Nanobody mutations against an HTH luxR-type domain-containing protein

The target was an HTH luxR-type domain-containing protein from Sphingobacteriaceae.

Target sequence: MPTLTKFEKLLIKKLKEGKTQREISEDFFTEGIKPHSLSSVEKHLTTLRAKFGAKTMFHLGVMVARNKAV

Starting nanobody, numbered sequentially along the chain: QVQLVESGGSLVQPGGSLRLSCAASGRTSSIKTVGWFRQAPGKEREFVAAITTSDGSTNYADSAKGRFTLSRDNTKNTVYLQMNSLKPDDTAVYYCAAAEVIITGLNEELYDYWGQGTQVTVSS

Here is the predicted structure of the unmutated complex.
């Protein structure tokens, strides 16, 4: 299991809720979490995919669903 | 594992000043935000101020603006809350809290670590 930052754990929580990248950005802005821009969310999702060795967002979803620690 | 220890709470007269300290120890490199909250008797805990560790930017509750100043000593892992022009309404237990994300909002649930609190009493 890769080492995840608190921010990355929050991203995974939003992805599990079925949120789009735009919705995550809006949620983080409303909740007062930084970074929250759409481009920042996209960049961190790219990092998150790399941490799991995932090639696509669907692949990331499969890997996250199999990993009970997240 | 991060531990936070507040100090500096005291009895002061109205109009007086106090400086509170929050010393962090343990895995402090993961900390992105340090905040101060306070709880007066019979009231819910409320946000006072927060500082972002990476750039020192601050956010203050309306009740604190212009009277309180938050600063950080990068060499000591310590955050200071300078409280000036104290009023009886500032009487409360003051808590230091820390989060592993950058927070500009008031959401207590995002703060992972909390100190035990330090009592501030403003009374004639």
């Amino acid at each position: 299991m890769p080492t995840l930052t608190k921010f990355e754990k929050l991203l995974i929580k939003k992805l599990k809720e079925g949120k789009t990248q735009r919705e995550i950005s809006e949620d983080f802005f409303t909740e007062g979490i930084k970074p929250h821009s759409l481009s920042s969310v996209e960049k961190h999702l790219t990092t998150l995919r790399a941490k799991f060795g995932a090639k696509t967002m669907f692949h990331l979803g499969v890997m996250v669903a199999r990993n009970k620690a997240v | 594992q991060v531990q936070l220890v507040e100090s500096g709470g005291s009895l002061v007269q109205p109009g007086g000043s106090l400086r509170l300290s929050c010393a962090a120890s343990g895995r402090t490199s993961s900390i992105k935000t340090v905040g101060w909250f306070r709880q007066a008797p019979g009231k819910e805990r409320e946000f006072v101020a927060a500082i972002t560790t990476s750039d020192g930017s601050t956010n203050y509750a309306d009740s604190a603006k212009g009277r309180f100043t938050l600063s950080r000593d990068n060499t000591k892992n310590t955050v200071y809350l300078q409280m000036n022009s104290l009023k009886p309404d500032d009487t409360a237990v003051y808590y230091c809290a820390a989060a592993e994300v950058i927070i500009t909002g008031l959401n207590e649930e995002l703060y992972d670590y909390w100190g035990q609190g330090t009592q501030v009493t403003v009374s004639s």

All structures and binding outcomes described here were computed, not measured.

1. T104A+G105K+L110D ranked far lower than the starting nanobody, the first baseline. In the binder's CDR3 loop, T104 had hydrogen-bonded to the backbone of target G32 and rested against target K34, while L110 had leaned on target I33. The variant could not be placed reliably. Losing a hydroxyl and putting a charge beside isoleucine were both plausible costs.

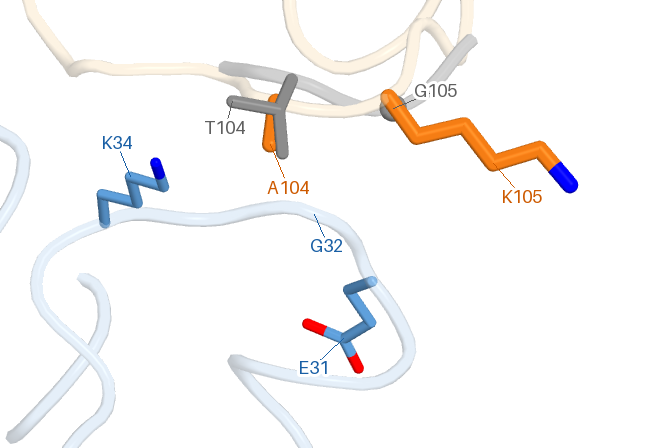
T104A and G105K overlaid on the baseline pose near target E31, G32 and K34, with old side chains gray, new ones orange and target residues blue. Throughout, dashed lines are the polar contacts of just the one model drawn; only those that persist from model to model count as bonds in the text.

2. Computed binding went down sharply with V101L+G105R+D112A. These CDR3 mutations enlarged a valine nestled against target K6, F7 and L10, replaced a small glycine, and removed the acid that formed a salt bridge with K6. No dependable pose emerged, and the blame could not be divided.

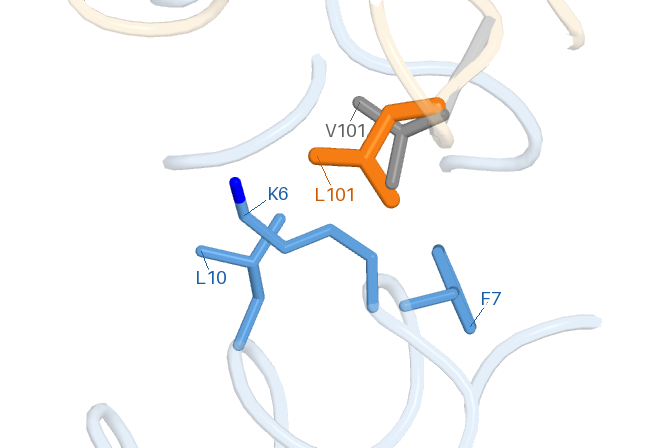
V101L overlaid on the baseline pose beside target K6, F7 and L10.

3. I103A, also in CDR3, was predicted to be harmful. The isoleucine had only grazed target G32, yet the alanine variant's placement was uncertain. So light a contact explained little; the larger side chain may have supported the loop.

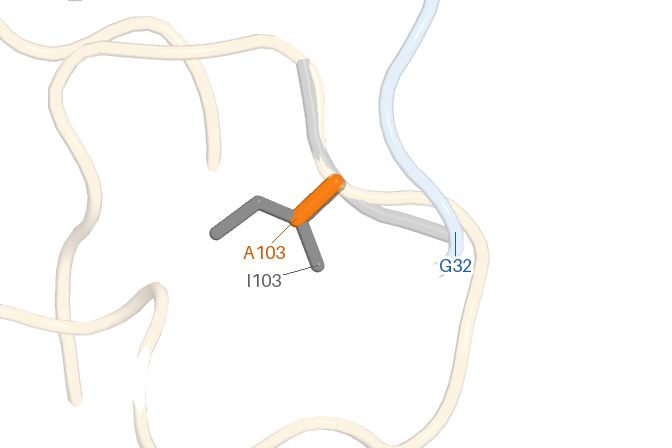
I103A beside target G32.

4. Predicted affinity decreased greatly with E100T. This CDR3 glutamate had lain against target K6, and the variant had no trustworthy pose. Threonine is shorter and neutral, so reach or negative charge may have mattered beside the lysine.

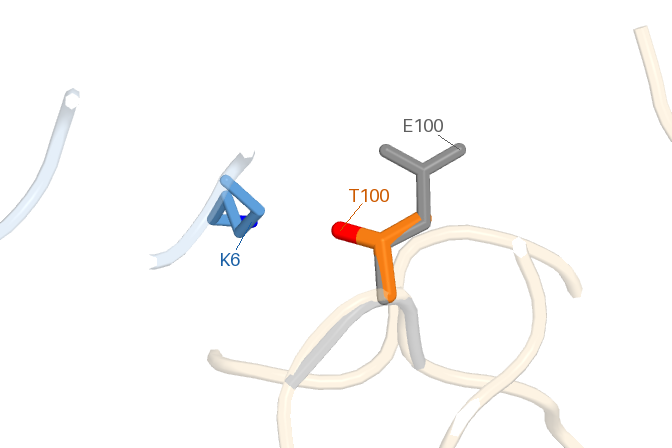
E100T overlaid on the baseline pose beside target K6.

5. T104I+G105F+D112L ranked much lower. Hydrophobic groups replaced the hydroxyl available to target G32, the glycine skimming target E31 and G32, and the acid paired with target K6. The binding mode became unclear, perhaps because nonpolar bulk could not substitute for these polar interactions.

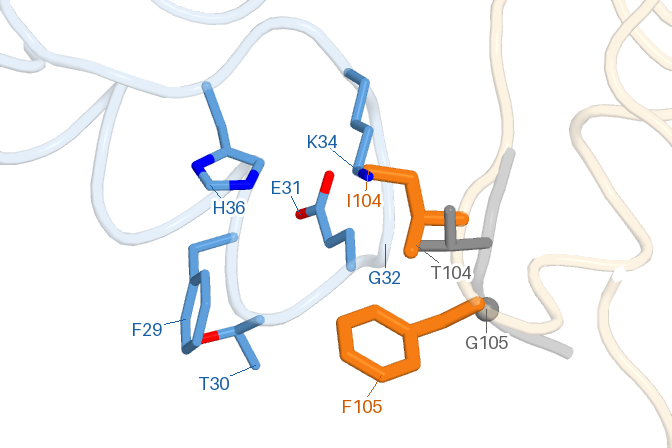
G105F and T104I overlaid on the baseline pose near target E31, G32 and K34.

6. Computed binding went up with E109R+L110F, which became the baseline. In CDR3, E109 had made no steady contact, whereas R109 formed a salt bridge with target E31. F110 kept the leucine's contact with target I33 and also reached E31, although binder V101 lost touch with target L10. Complementary charge and a broader hydrophobic face could each have contributed.

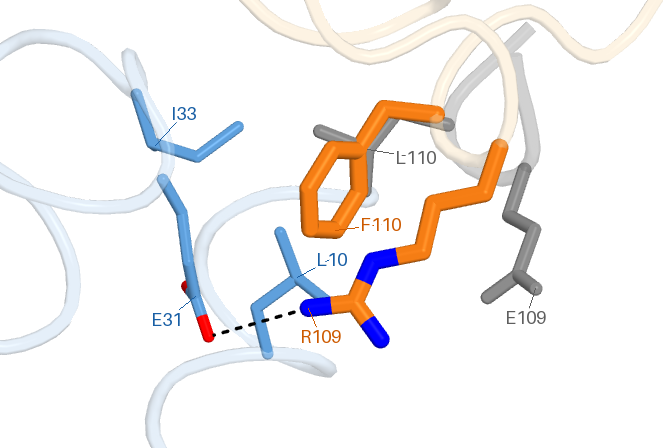
L110F and E109R near target L10, E31 and I33.

7. T53L was predicted to be harmless but brought no clear gain, so the baseline stayed. Neither threonine nor leucine at this CDR2 position made lasting contact with the target, which probably explained the indifference.

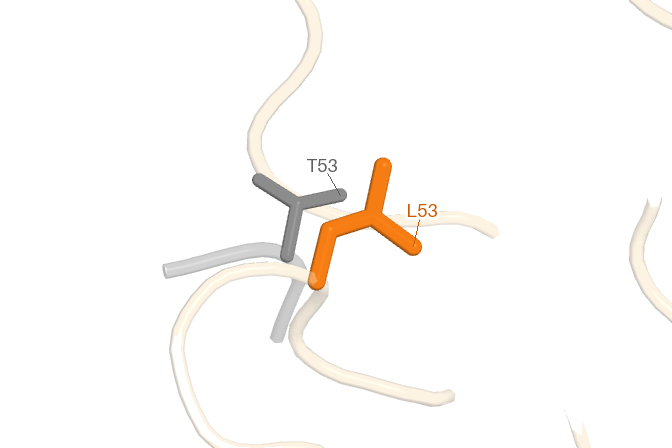
T53L, with no target residue close enough to be drawn.

8. With E100S+T104N+F110S, predicted affinity decreased steeply. The replaced side chains had lain against target K6, K34, and E31 and I33, respectively, and the variant found no convincing position. The two serines offered much less surface for packing, a likely but unisolated cause.

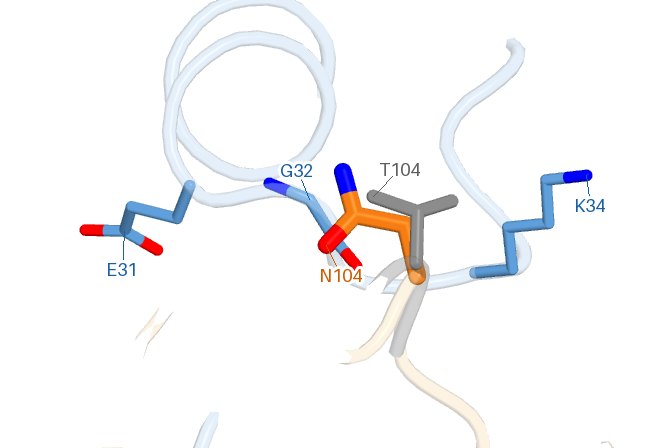
T104N overlaid on the baseline pose near target E31, G32 and K34.

9. E100R was predicted to be very harmful. It put a positive charge where glutamate had met the positive target K6, and no reliable pose resulted. Since both a short neutral residue and a long basic one had fared poorly, the acid itself seemed important.

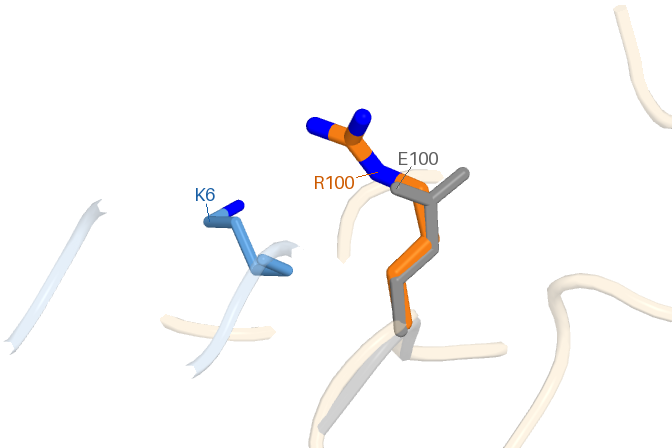
E100R overlaid on the baseline pose beside target K6.

10. Y111L ranked higher and was carried forward. Neither residue at this CDR3 position touched the target consistently, but binder V101 regained its contact with target L10, and binder F110 reached L10 too. The effect therefore looked indirect, as though the smaller side chain let its neighbors settle against the target helix.

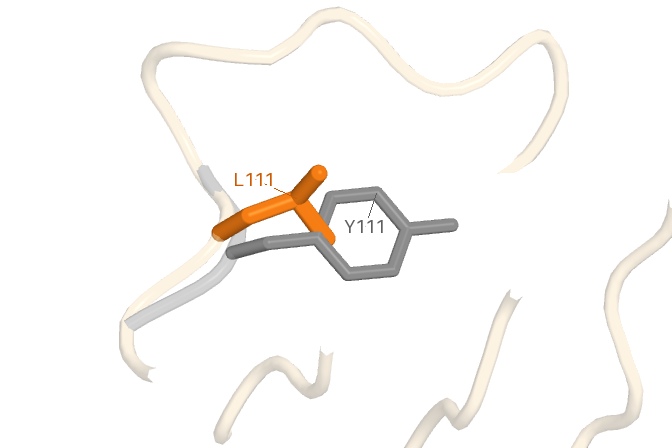
Y111L, with no target residue close enough to be drawn.

11. Predicted affinity increased with T53L+I103L+L106P, the next baseline. Binder I103 had by then rested on target I33; L103 rested on G32 instead, and binder V101 again lost target L10. Positions 53 and 106 had no steady target contact before or after. The contacts did not explain the gain. T53L alone had been neutral, hinting at the CDR3 changes, where proline may have stiffened the loop.

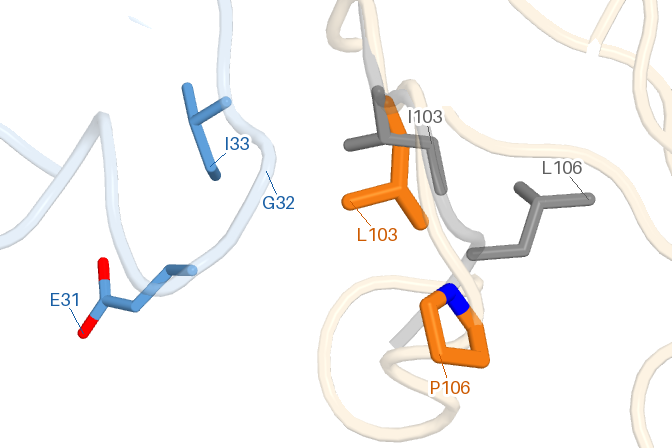
I103L and L106P near target E31, G32 and I33.

12. G105N+N107D+F110S sent computed binding far down. The variant, whose placement was doubtful, lacked the ring that had covered target L10, E31 and I33. It also put an acid where binder N107 had brushed target E31, and a side chain where G105 had skimmed target G32. Lost packing, repulsion and crowding were all possible.

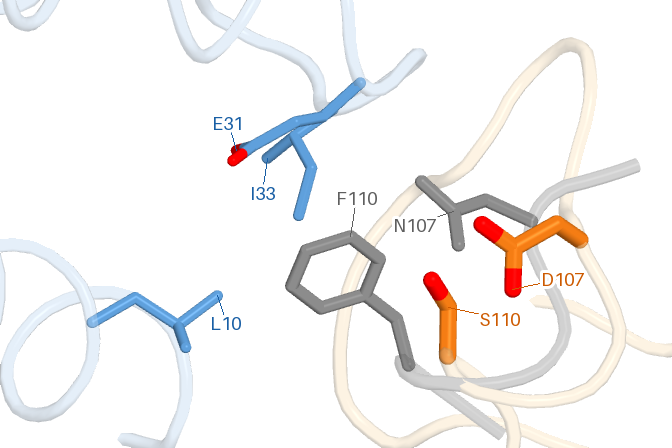
F110S and N107D overlaid on the baseline pose near target L10, E31 and I33.

13. I102M+R109Y ranked far below the baseline. CDR3 residue I102 had packed against target K34 and shared a backbone hydrogen bond with it. R109 had paired with target E31, despite the like charge of target K14 nearby. No credible pose remained; tyrosine could not supply that salt bridge, and flexible methionine may have fitted less well.

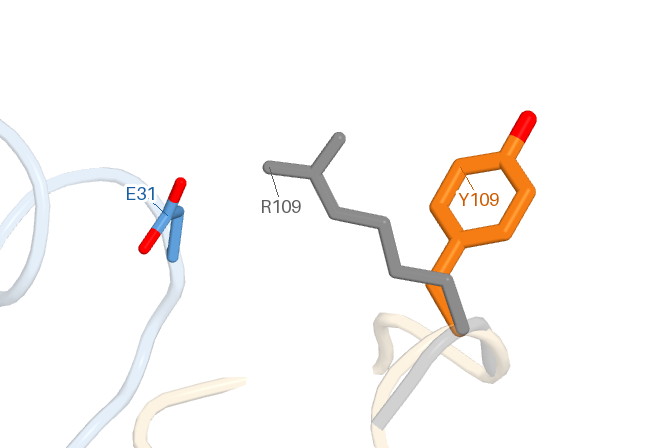
R109Y overlaid on the baseline pose beside target E31.

14. I102L+T104S+F110R was predicted to be severely harmful, and its pose was unresolved. The first two mutations, though conservative, removed beta-branching from binder residues bonded to the backbone at target K34 and G32. Such branching favors an extended chain. The third brought charge to hydrophobic target L10 and I33, another possible cost.

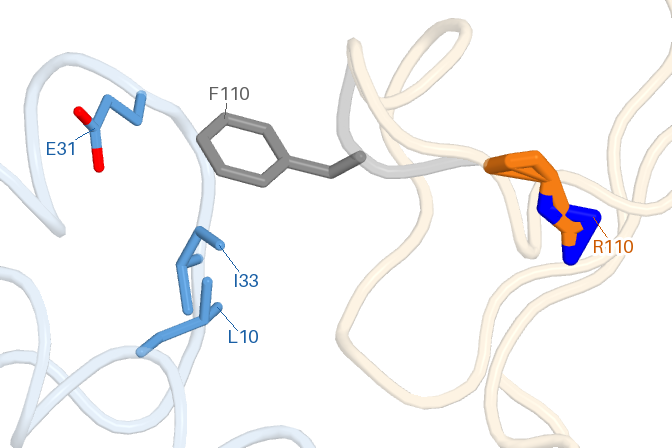
F110R overlaid on the baseline pose near target L10, E31 and I33.

15. Predicted affinity decreased markedly with V101E+R109H. An acid replaced the valine lying against target K6 and F7, and a shorter, mostly neutral histidine replaced the partner of target E31. The variant could not be positioned with confidence, plausibly because both contacts suffered.

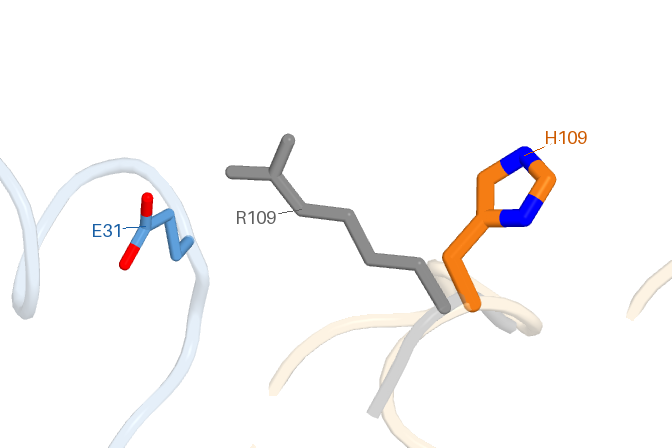
R109H overlaid on the baseline pose beside target E31.

16. For I102R+G105Y, computed binding went down a long way, leaving no well-defined pose. Arginine brought like charge to the site beside target K34, and tyrosine added bulk near target G32. Every replacement of G105 had ranked far lower, though always alongside other mutations.

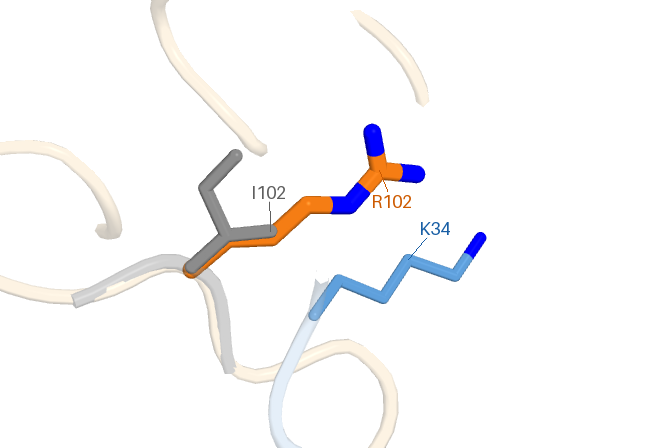
I102R overlaid on the baseline pose beside target K34.

17. I102G+F110W ranked much lower. G102 kept the backbone bond to target K34 but lost the packing. W110 still covered target L10, E31 and I33 and added a hydrogen bond to the E31 backbone. In CDR2, binder D55 gained a salt bridge and S57 a hydrogen bond, both with K34. However, binder L103 left target G32, and R109 moved away from target K14 and lost its bridge to E31. The new polar contacts apparently could not offset the losses.

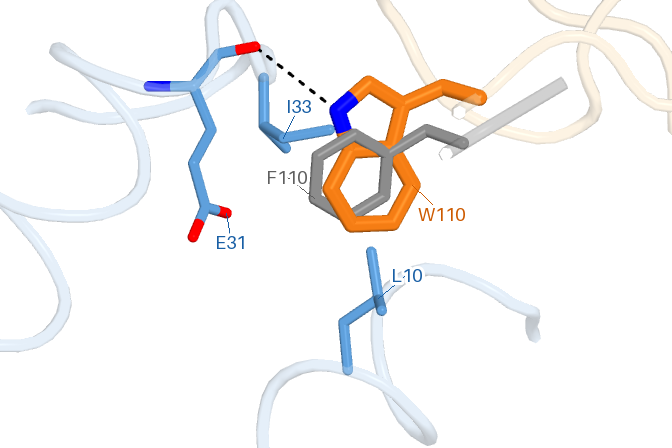
F110W near target L10, E31 and I33.

18. E100T+R109H was predicted to be strongly harmful. It removed both the acid beside target K6 and the arginine paired with target E31, and the binding mode was uncertain. E100T alone had caused a large drop in step 4, so histidine's share was unknown.

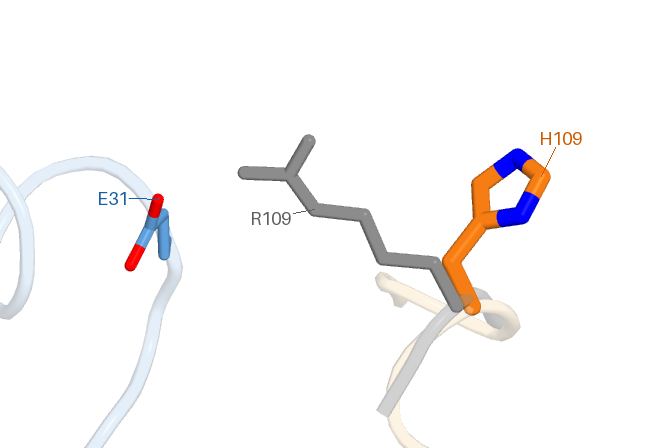
R109H overlaid on the baseline pose beside target E31.

The best design came from step 11 and carried T53L+I103L+L106P+E109R+L110F+Y111L. It ranked far higher than the start, and its predicted interface was moderately confident.

Final sequence: QVQLVESGGSLVQPGGSLRLSCAASGRTSSIKTVGWFRQAPGKEREFVAAITLSDGSTNYADSAKGRFTLSRDNTKNTVYLQMNSLKPDDTAVYYCAAAEVILTGPNERFLDYWGQGTQVTVSS

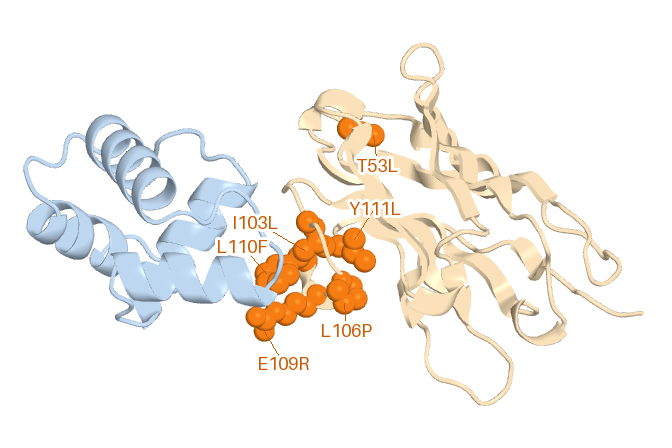
The whole final complex, with the target pale blue, the binder pale orange and side chains that differ from the start as orange spheres.

The predictions favored an interface carried by CDR3. At the target helix, they favored acids at binder positions 100 and 112 beside K6, and a compact hydrophobic V101 against K6 and F7. At the target loop, they favored beta-branched I102 and T104, bonding to the backbone of K34 and G32, with leucine at 103 and glycine at 105. Binder R109 supplied a positive partner for target E31, and F110 an aromatic face for target L10, E31 and I33. Leucine was preferred to tyrosine at 111, apparently indirectly.

The predictions disfavored threonine or arginine at binder position 100 and alanine at 103, each tested alone. Less certainly, because these mutations came in combinations, they argued against removing the charge at 109 or 112, placing polar or charged residues at 101 or 110, replacing I102 or T104, and adding bulk at 105.